# Nanobody mutations at the surface of a WYL domain-containing protein

The starting design is a nanobody (VHH) that sets all three of its CDR loops against a WYL domain-containing protein from Pleurocapsales, on a surface made mostly of strands. All structures and binding outcomes described here are computed rather than measured.

Target sequence: MSDYAPVDSKLFDRLRATATMDKECSITYKDENNEPTEIRGRIVDVYSSDNGEWCKTIDDTVIRLDRIEKFEPD

Starting design: QVQLQESGGGLVQAGGSLRLSCTYSGQTLSRYSMGWFRQAPGKERETVATIRAYNGKTQYADAVKGRFTISRDNAKDTVYLEMNSLKPEDTAVYYCASIEKFAYGPTSYNWGQGTQVTVSS

Modelled complex:
Amino acid sequence: MSDYAPVDSKLFDRLRATATMDKECSITYKDENNEPTEIRGRIVDVYSSDNGEWCKTIDDTVIRLDRIEKFEPD
Amino acid sequence: QVQLQESGGGLVQAGGSLRLSCTYSGQTLSRYSMGWFRQAPGKERETVATIRAYNGKTQYADAVKGRFTISRDNAKDTVYLEMNSLKPEDTAVYYCASIEKFAYGPTSYNWGQGTQVTVSS
Repeated sequence: MSDYAPVDSKLFDRLRATATMDKECSITYKDENNEPTEIRGRIVDVYSSDNGEWCKTIDDTVIRLDRIEKFEPD
Repeated sequence: QVQLQESGGGLVQAGGSLRLSCTYSGQTLSRYSMGWFRQAPGKERETVATIRAYNGKTQYADAVKGRFTISRDNAKDTVYLEMNSLKPEDTAVYYCASIEKFAYGPTSYNWGQGTQVTVSS
């Protein structure tokens, strides 16, 4: 597989829906060392660009969707 | 190239006020955190103030707290720095920047060209 492939549109749509619902959530993603890192907060933006699909948390951190291992909305 | 453009700098007496503006051409700033930075001759560039993209939360350097206010108007793609009670030590070139923070990897900055602020005693 290539280094990046678009995630399932279902995941993209679920993240966008969570962003509109003012919900807290937990996101576990692989950091630059491929180690799981958990953040908690609210997703505030989900978008596509030329090099990936991204989400942004309320603390302005962006995460590429293909790095998300676990997403648990409240 | 898309550029940030600062304006509002100039010469002002100590105790005076200035308002800096930063306008982004060609693209919207609403997705980005923004900041004002400054650099005096012979010194390292330092953060003055930042404002988050989503909730507008601000942070300030200790040296400017209570005197400077950062704000943004996303409809106009403009960021402001209102500077009051100016001191000679505030003399510097002031830079606007957009900031993109990744969960992994280095923070990305897009810098403006700078505007000179000179505070005389």

Numbering is sequential along each chain, not by an antibody scheme. In CDR1, binder R31 forms a salt bridge with target D45 and lies against Y47, while binder S33 hydrogen-bonds to target D60. CDR2 covers target V44 and I58 to D60. In CDR3, binder K101 and A103 pair their backbones with target V62, binder F102 rests on target W54 and V62, and binder Y104 meets a patch around target Y29 and R67.

Each mutant is made from the working design, the best so far, and compared with it. Mutated positions always belong to the binder.

## 1. Positions 52, 104 and 105

This mutant combines R to Y at position 52, Y to F at position 104 and G to A at position 105. R52 lies against target D59 and D60. Y104 contacts target Y29, D31, E32, I63 and R67 and hydrogen-bonds to the R64 backbone, while the backbone of binder G105 bonds to target E32.

The mutant is predicted to bind less tightly than the starting design, which is kept. It has no reliable modelled placement, so contacts cannot show which mutation is responsible.

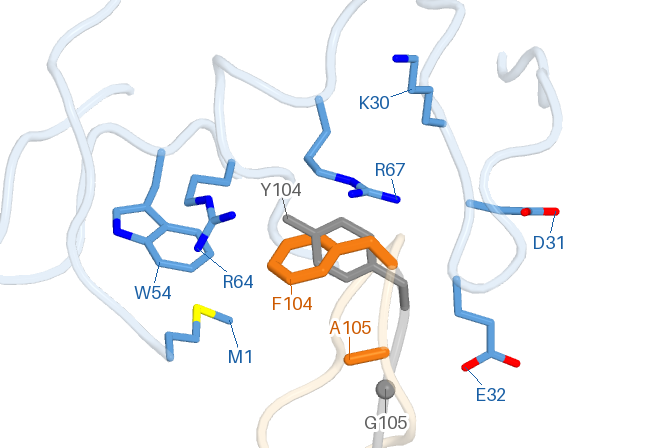
Y to F at position 104 and G to A at position 105 near target D31, E32, R64 and R67, with old side chains gray, new ones orange and target residues blue. In every panel, a dashed line is a polar contact in that particular model; the text goes by what most predictions agree on, which may be fewer bonds.

## 2. Position 101

The mutation is K to L at position 101, where K101 makes a backbone-to-backbone hydrogen bond with target V62. With leucine, the binder is expected to bind about as before, and the working design is unchanged.

L101 keeps that bond and adds contact with target D60, and CDR2 gains contacts with target K56, D59 and D60. The position probably contributes mainly through its backbone.

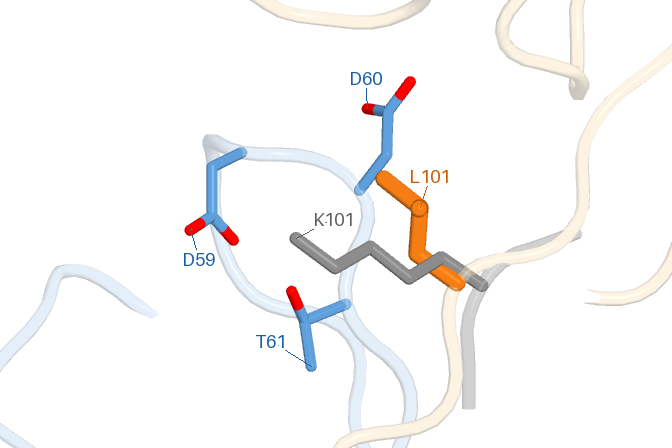
K to L at position 101, with target D59, D60 and T61.

## 3. Position 32

Y to P at position 32 replaces a tyrosine that only grazes target K56. The result is a predicted improvement in binding, and P32 is carried forward.

Proline makes no lasting target contact, but its neighbours rearrange. Binder L29 settles on target Y47 and S49, and binder S30 hydrogen-bonds to target D45. Binder R31 gives up target D45 and Y47, and binder Y54 leaves target I58. Proline restricts the backbone, so the gain plausibly comes from reshaping CDR1.

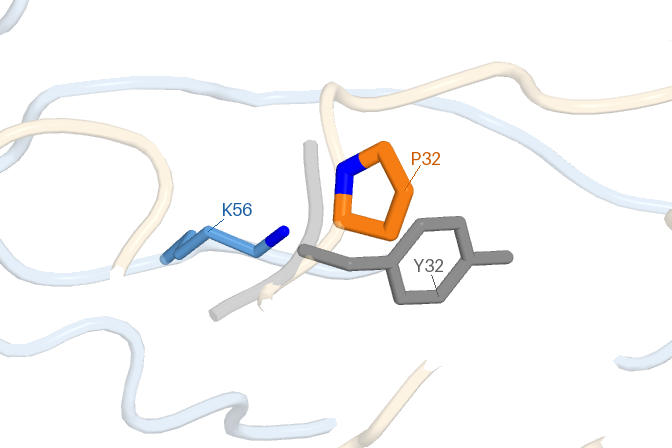
Y to P at position 32, with target K56.

## 4. Positions 32, 54 and 55

Here P to L at position 32 accompanies Y to F at position 54 and N to F at position 55. P32 has no stable target partner. Y54 lies on target V44 and K56 and hydrogen-bonds to D45 and, through its backbone, D60. N55 touches target I58 and bonds to its backbone.

Together, the mutations are predicted to weaken binding greatly, and none is kept. No dependable bound structure emerges. Losing the proline's restraint or the polar groups of CDR2 could each contribute.

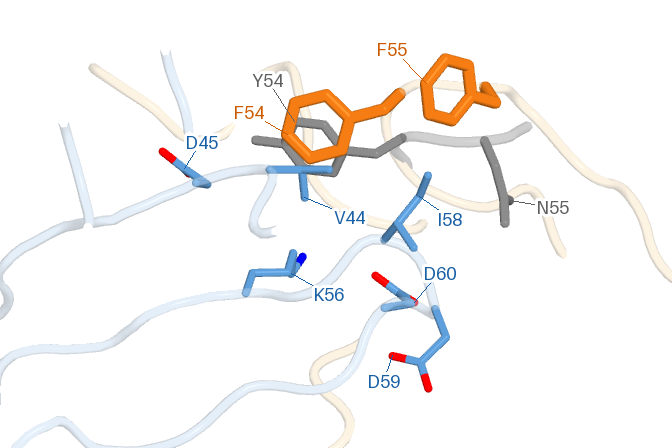
Y to F at position 54 and N to F at position 55, with target V44, D45, K56 and I58.

## 5. Position 29

L to V at position 29 shortens a side chain that rests on target Y47 and S49. Modelled binding stays about the same, and the working design retains leucine.

V29 still reaches target Y47 but not S49, and binder R52 gains a hydrogen bond to the target D59 backbone. A smaller hydrophobic group against Y47 appears sufficient.

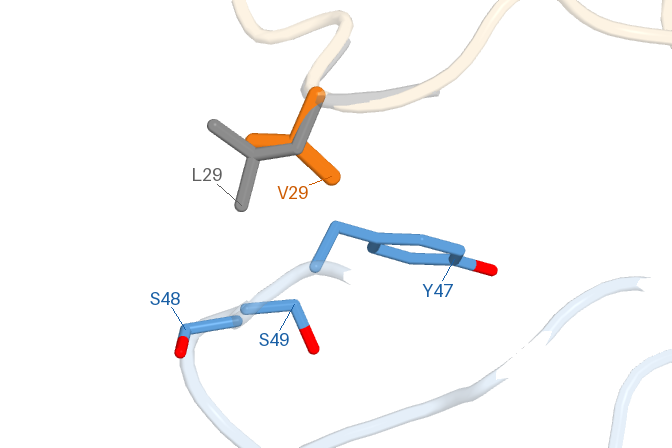
L to V at position 29, with target Y47, S48 and S49.

## 6. Positions 29, 30 and 33

The mutations are L to E at position 29, S to Y at position 30 and S to G at position 33. L29 contacts target Y47 and S49, S30 touches target Y47 and hydrogen-bonds to D45 and K56, and S33 hydrogen-bonds to target D60. Introducing them brings a decline in predicted binding, so they are dropped.

E29 and Y30 both touch target Y47, but the serines' hydrogen bonds are gone and G33 scarcely reaches the target. Binder Y54 and N55 also lose hydrogen bonds, although K101 gains one. The lost polar contacts are a likely cause, with no single mutation isolated.

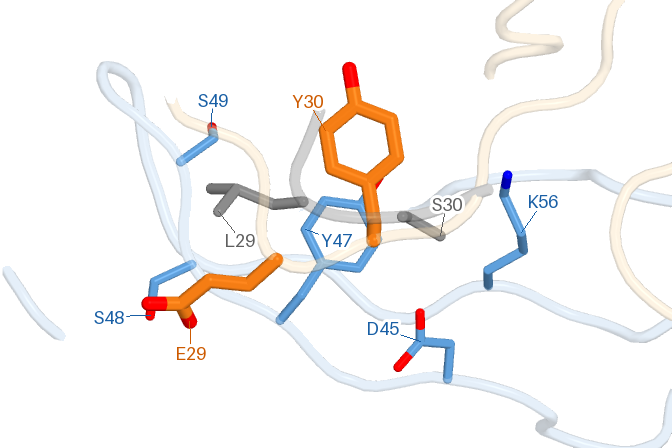
L to E at position 29 and S to Y at position 30, with target D45, Y47, S49 and K56.

## 7. Position 100

E to T at position 100 replaces a glutamate that hydrogen-bonds to target Y47. Taken alone, this mutation is predicted to tighten binding, and T100 joins P32 in the working design.

Threonine only brushes target V62, so the contacts do not explain the gain. One possibility is that removing a negative charge helps against a surface rich in aspartate.

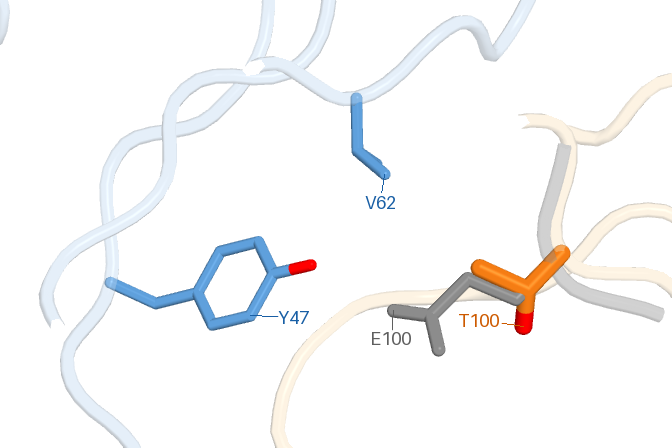
E to T at position 100, with target Y47 and V62.

## 8. Positions 52, 101 and 104

This mutant carries R to H at position 52, K to T at position 101 and Y to R at position 104. R52 lies against target D59 and D60. K101 now forms a salt bridge with target D59 and a hydrogen bond with T61, besides its backbone bond to V62. Y104 covers target Y29, D31, E32 and R67, hydrogen-bonding to the last.

So changed, the binder is expected to bind far less readily, and the working design stands. The model cannot place it with confidence. An arginine at 104 might be repelled by target R67, but the other mutations confound that reading.

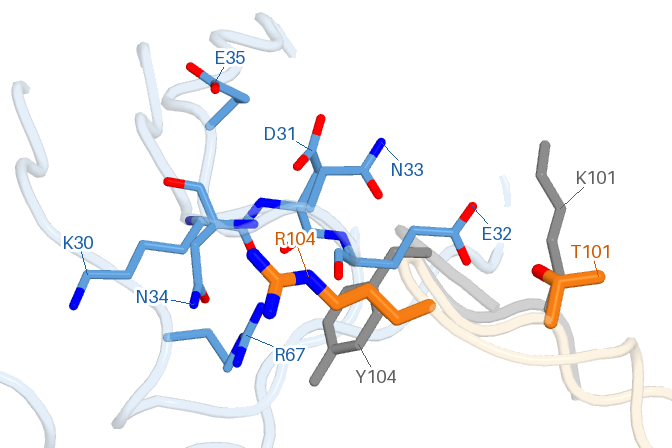
Y to R at position 104 and K to T at position 101, laid onto the earlier design's pose, with target D31, E32 and R67.

## 9. Positions 30, 52 and 104

S to Q at position 30 comes with R to S at position 52 and Y to R at position 104. S30 bonds to target D45 and K56 and touches Y47, R52 meets target D59 and D60, and Y104 covers the patch around target Y29 and R67. A large decline in computed binding follows, and the mutant is set aside.

Its bound arrangement is uncertain. Sharing R104 with mutant 8 casts suspicion on that residue, although both mutants also lose R52.

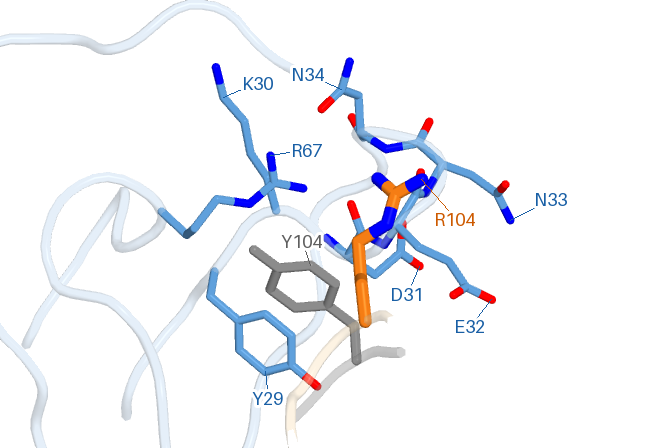
Y to R at position 104, laid onto the earlier design's pose, with target Y29, D31, E32 and R67.

## 10. Position 103

A to Y at position 103 alters a residue that sits against target Y29 and hydrogen-bonds through its backbone to target Y29 and V62. On its own, the mutation is predicted to make binding much weaker, so alanine stays.

No trustworthy pose is available. The backbone bonds probably hold this position so close to the target that a ring has no room.

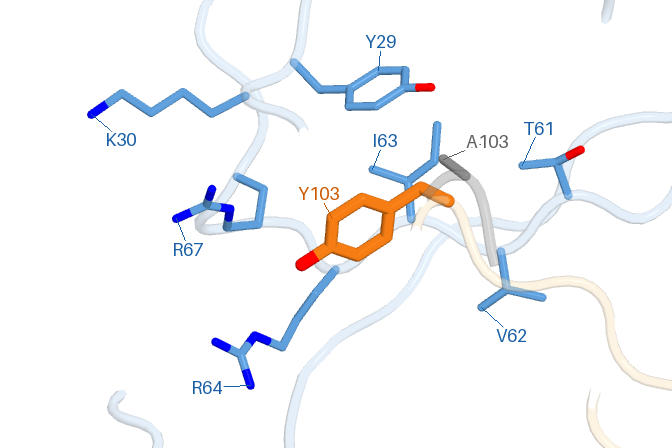
A to Y at position 103, with target Y29, V62, I63 and R67.

## 11. Position 33

S to E at position 33 replaces a serine that touches and hydrogen-bonds to target D60. With glutamate, the binder is expected to bind less readily, and the mutation is not adopted.

E33 puts a negative charge close to target D60, making repulsion the likely cause. Binder L29 also loses target S49, and binder S30 loses target D45 and Y47, while binder T100 gains contact with target V62.

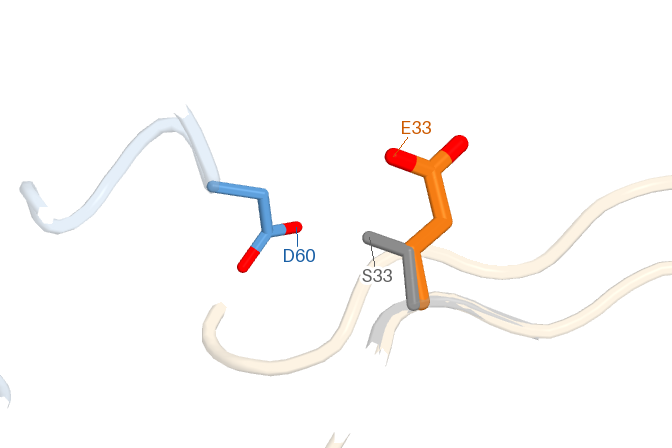
S to E at position 33, with target D60.

## 12. Position 30

S to Q at position 30 now appears alone, replacing the serine that hydrogen-bonds to target D45 and K56 and lies against Y47. Introducing it lowers predicted binding, and serine is retained.

Q30 keeps the Y47 contact but neither hydrogen bond. Binder L29 comes off target Y47 and S49, and binder Y54 loses its backbone bond to target D60. Like tyrosine in mutant 6, glutamine seems too long to reproduce serine's close polar contacts.

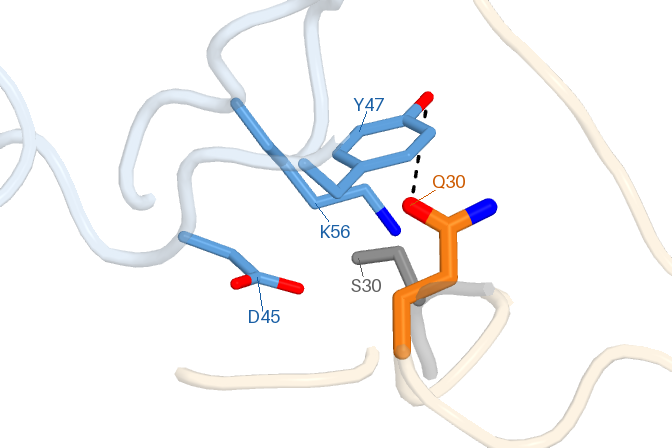
S to Q at position 30, with target D45, Y47 and K56.

## 13. Position 52

R to Y at position 52 exchanges the arginine lying against target D59 and D60. Taken alone, it is predicted to leave binding about as tight as that of the working design, which keeps R52.

Tyrosine contacts the same aspartates, and binder K101 gains contact with target T61. A positive charge therefore seems unnecessary here. This points toward position 104 or 105 as the problem in mutant 1, though the background differs.

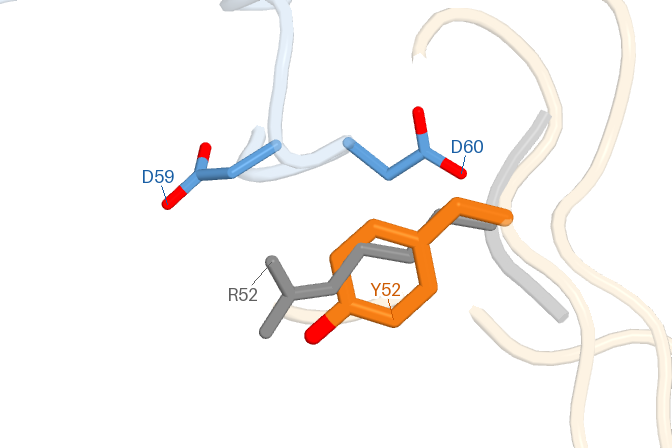
R to Y at position 52, with target D59 and D60.

## 14. Position 55

N to D at position 55 changes a residue that touches target I58 and hydrogen-bonds to its backbone. The binder is now expected to bind far less readily, and N55 stays.

Without a reliable pose, the explanation rests on chemistry. Aspartate has nearly the shape of asparagine but lacks its hydrogen-bond donor, and its charge may be repelled by target D59 and D60.

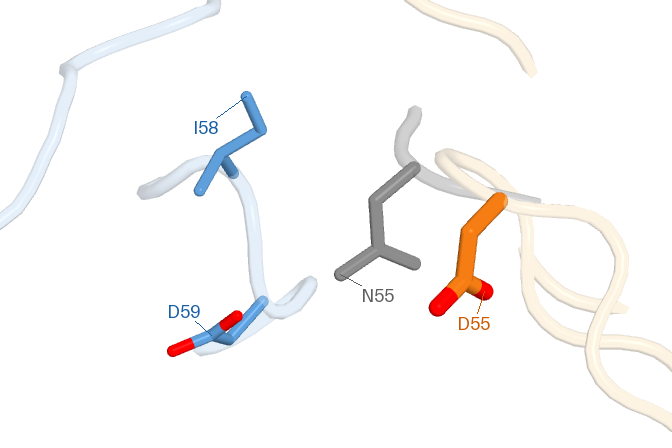
N to D at position 55, with target I58 and D59.

## 15. Position 103

A to L at position 103 replaces the alanine that touches target Y29 and makes backbone bonds to target Y29 and V62. The outcome is a steep decline in modelled binding, and the mutant is discarded.

It cannot be positioned with any certainty. Since aliphatic and aromatic replacements both fare badly, size is the likely limit.

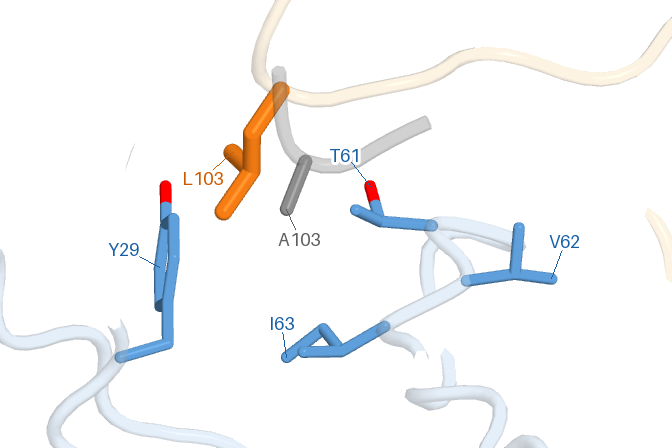
A to L at position 103, laid onto the earlier design's pose, with target Y29, T61, V62 and I63.

## 16. Positions 33, 101 and 104

This mutant combines S to A at position 33, K to L at position 101 and Y to L at position 104. S33 hydrogen-bonds to target D60, K101 engages target D59, T61 and the V62 backbone, and Y104 covers target Y29, D31, E32 and R67, with a hydrogen bond to R67. The mutant is predicted to bind more tightly and becomes the working design.

A33 and L101 both rest on target D60, the backbone bond to V62 survives, and L104 contacts target Y29, D31 and R67. The old side chains' polar bonds are lost, as are the packing of binder R52 against target D59 and the backbone bond from binder Y54 to target D60. Nonpolar side chains may cover this surface at a lower cost in displaced water. No mutation can be credited individually, and L101 alone was neutral in an earlier background.

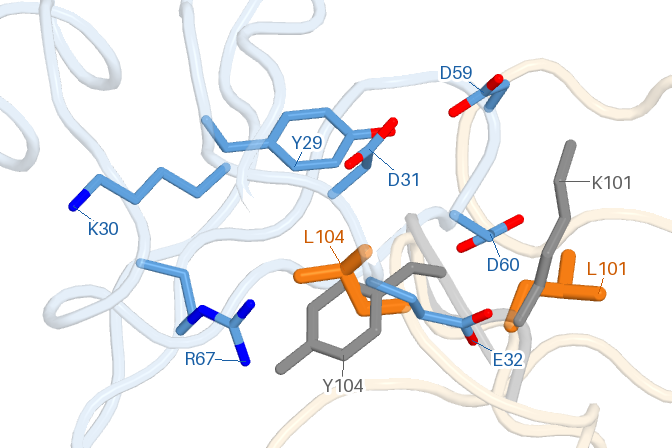
Y to L at position 104 and K to L at position 101, with target Y29, D31, D59, D60 and R67.

## The final design and what the target favors

Mutant 16 is the best design overall. It carries Y to P at position 32, S to A at position 33, E to T at position 100, K to L at position 101 and Y to L at position 104. It is predicted to bind far better than the starting design, with moderate confidence in the modelled interface.

Final design: QVQLQESGGGLVQAGGSLRLSCTYSGQTLSRPAMGWFRQAPGKERETVATIRAYNGKTQYADAVKGRFTISRDNAKDTVYLEMNSLKPEDTAVYYCASITLFALGPTSYNWGQGTQVTVSS

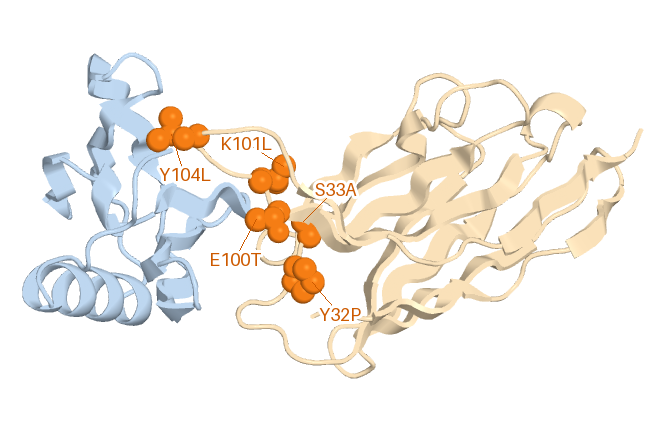
The final complex, with the target pale blue, the binder pale orange and side chains that differ from the start as orange spheres.

The predictions favor a CDR3 whose backbone pairs with target V62 at binder positions 101 and 103, with a small alanine at 103 and either leucine or lysine at 101. Binder F102, never varied, covers target W54 and V62. Leucine or tyrosine at 104 suits the patch around target Y29 and R67.

In CDR1, they favor a hydrophobic residue at 29 against target Y47, serine at 30 to bond with target D45 and K56, proline at 32, and alanine or serine at 33 beside target D60. In CDR2, binder Y54 covers target V44, K56 and I58, asparagine at 55 bonds to the target I58 backbone, and position 52 accepts arginine or tyrosine.

The predictions disfavor larger side chains at 30 and 103 and, less certainly, arginine at 104. They also disfavor acidic residues at 33, 55 and 100, where neutral side chains appear better suited to this aspartate-rich surface.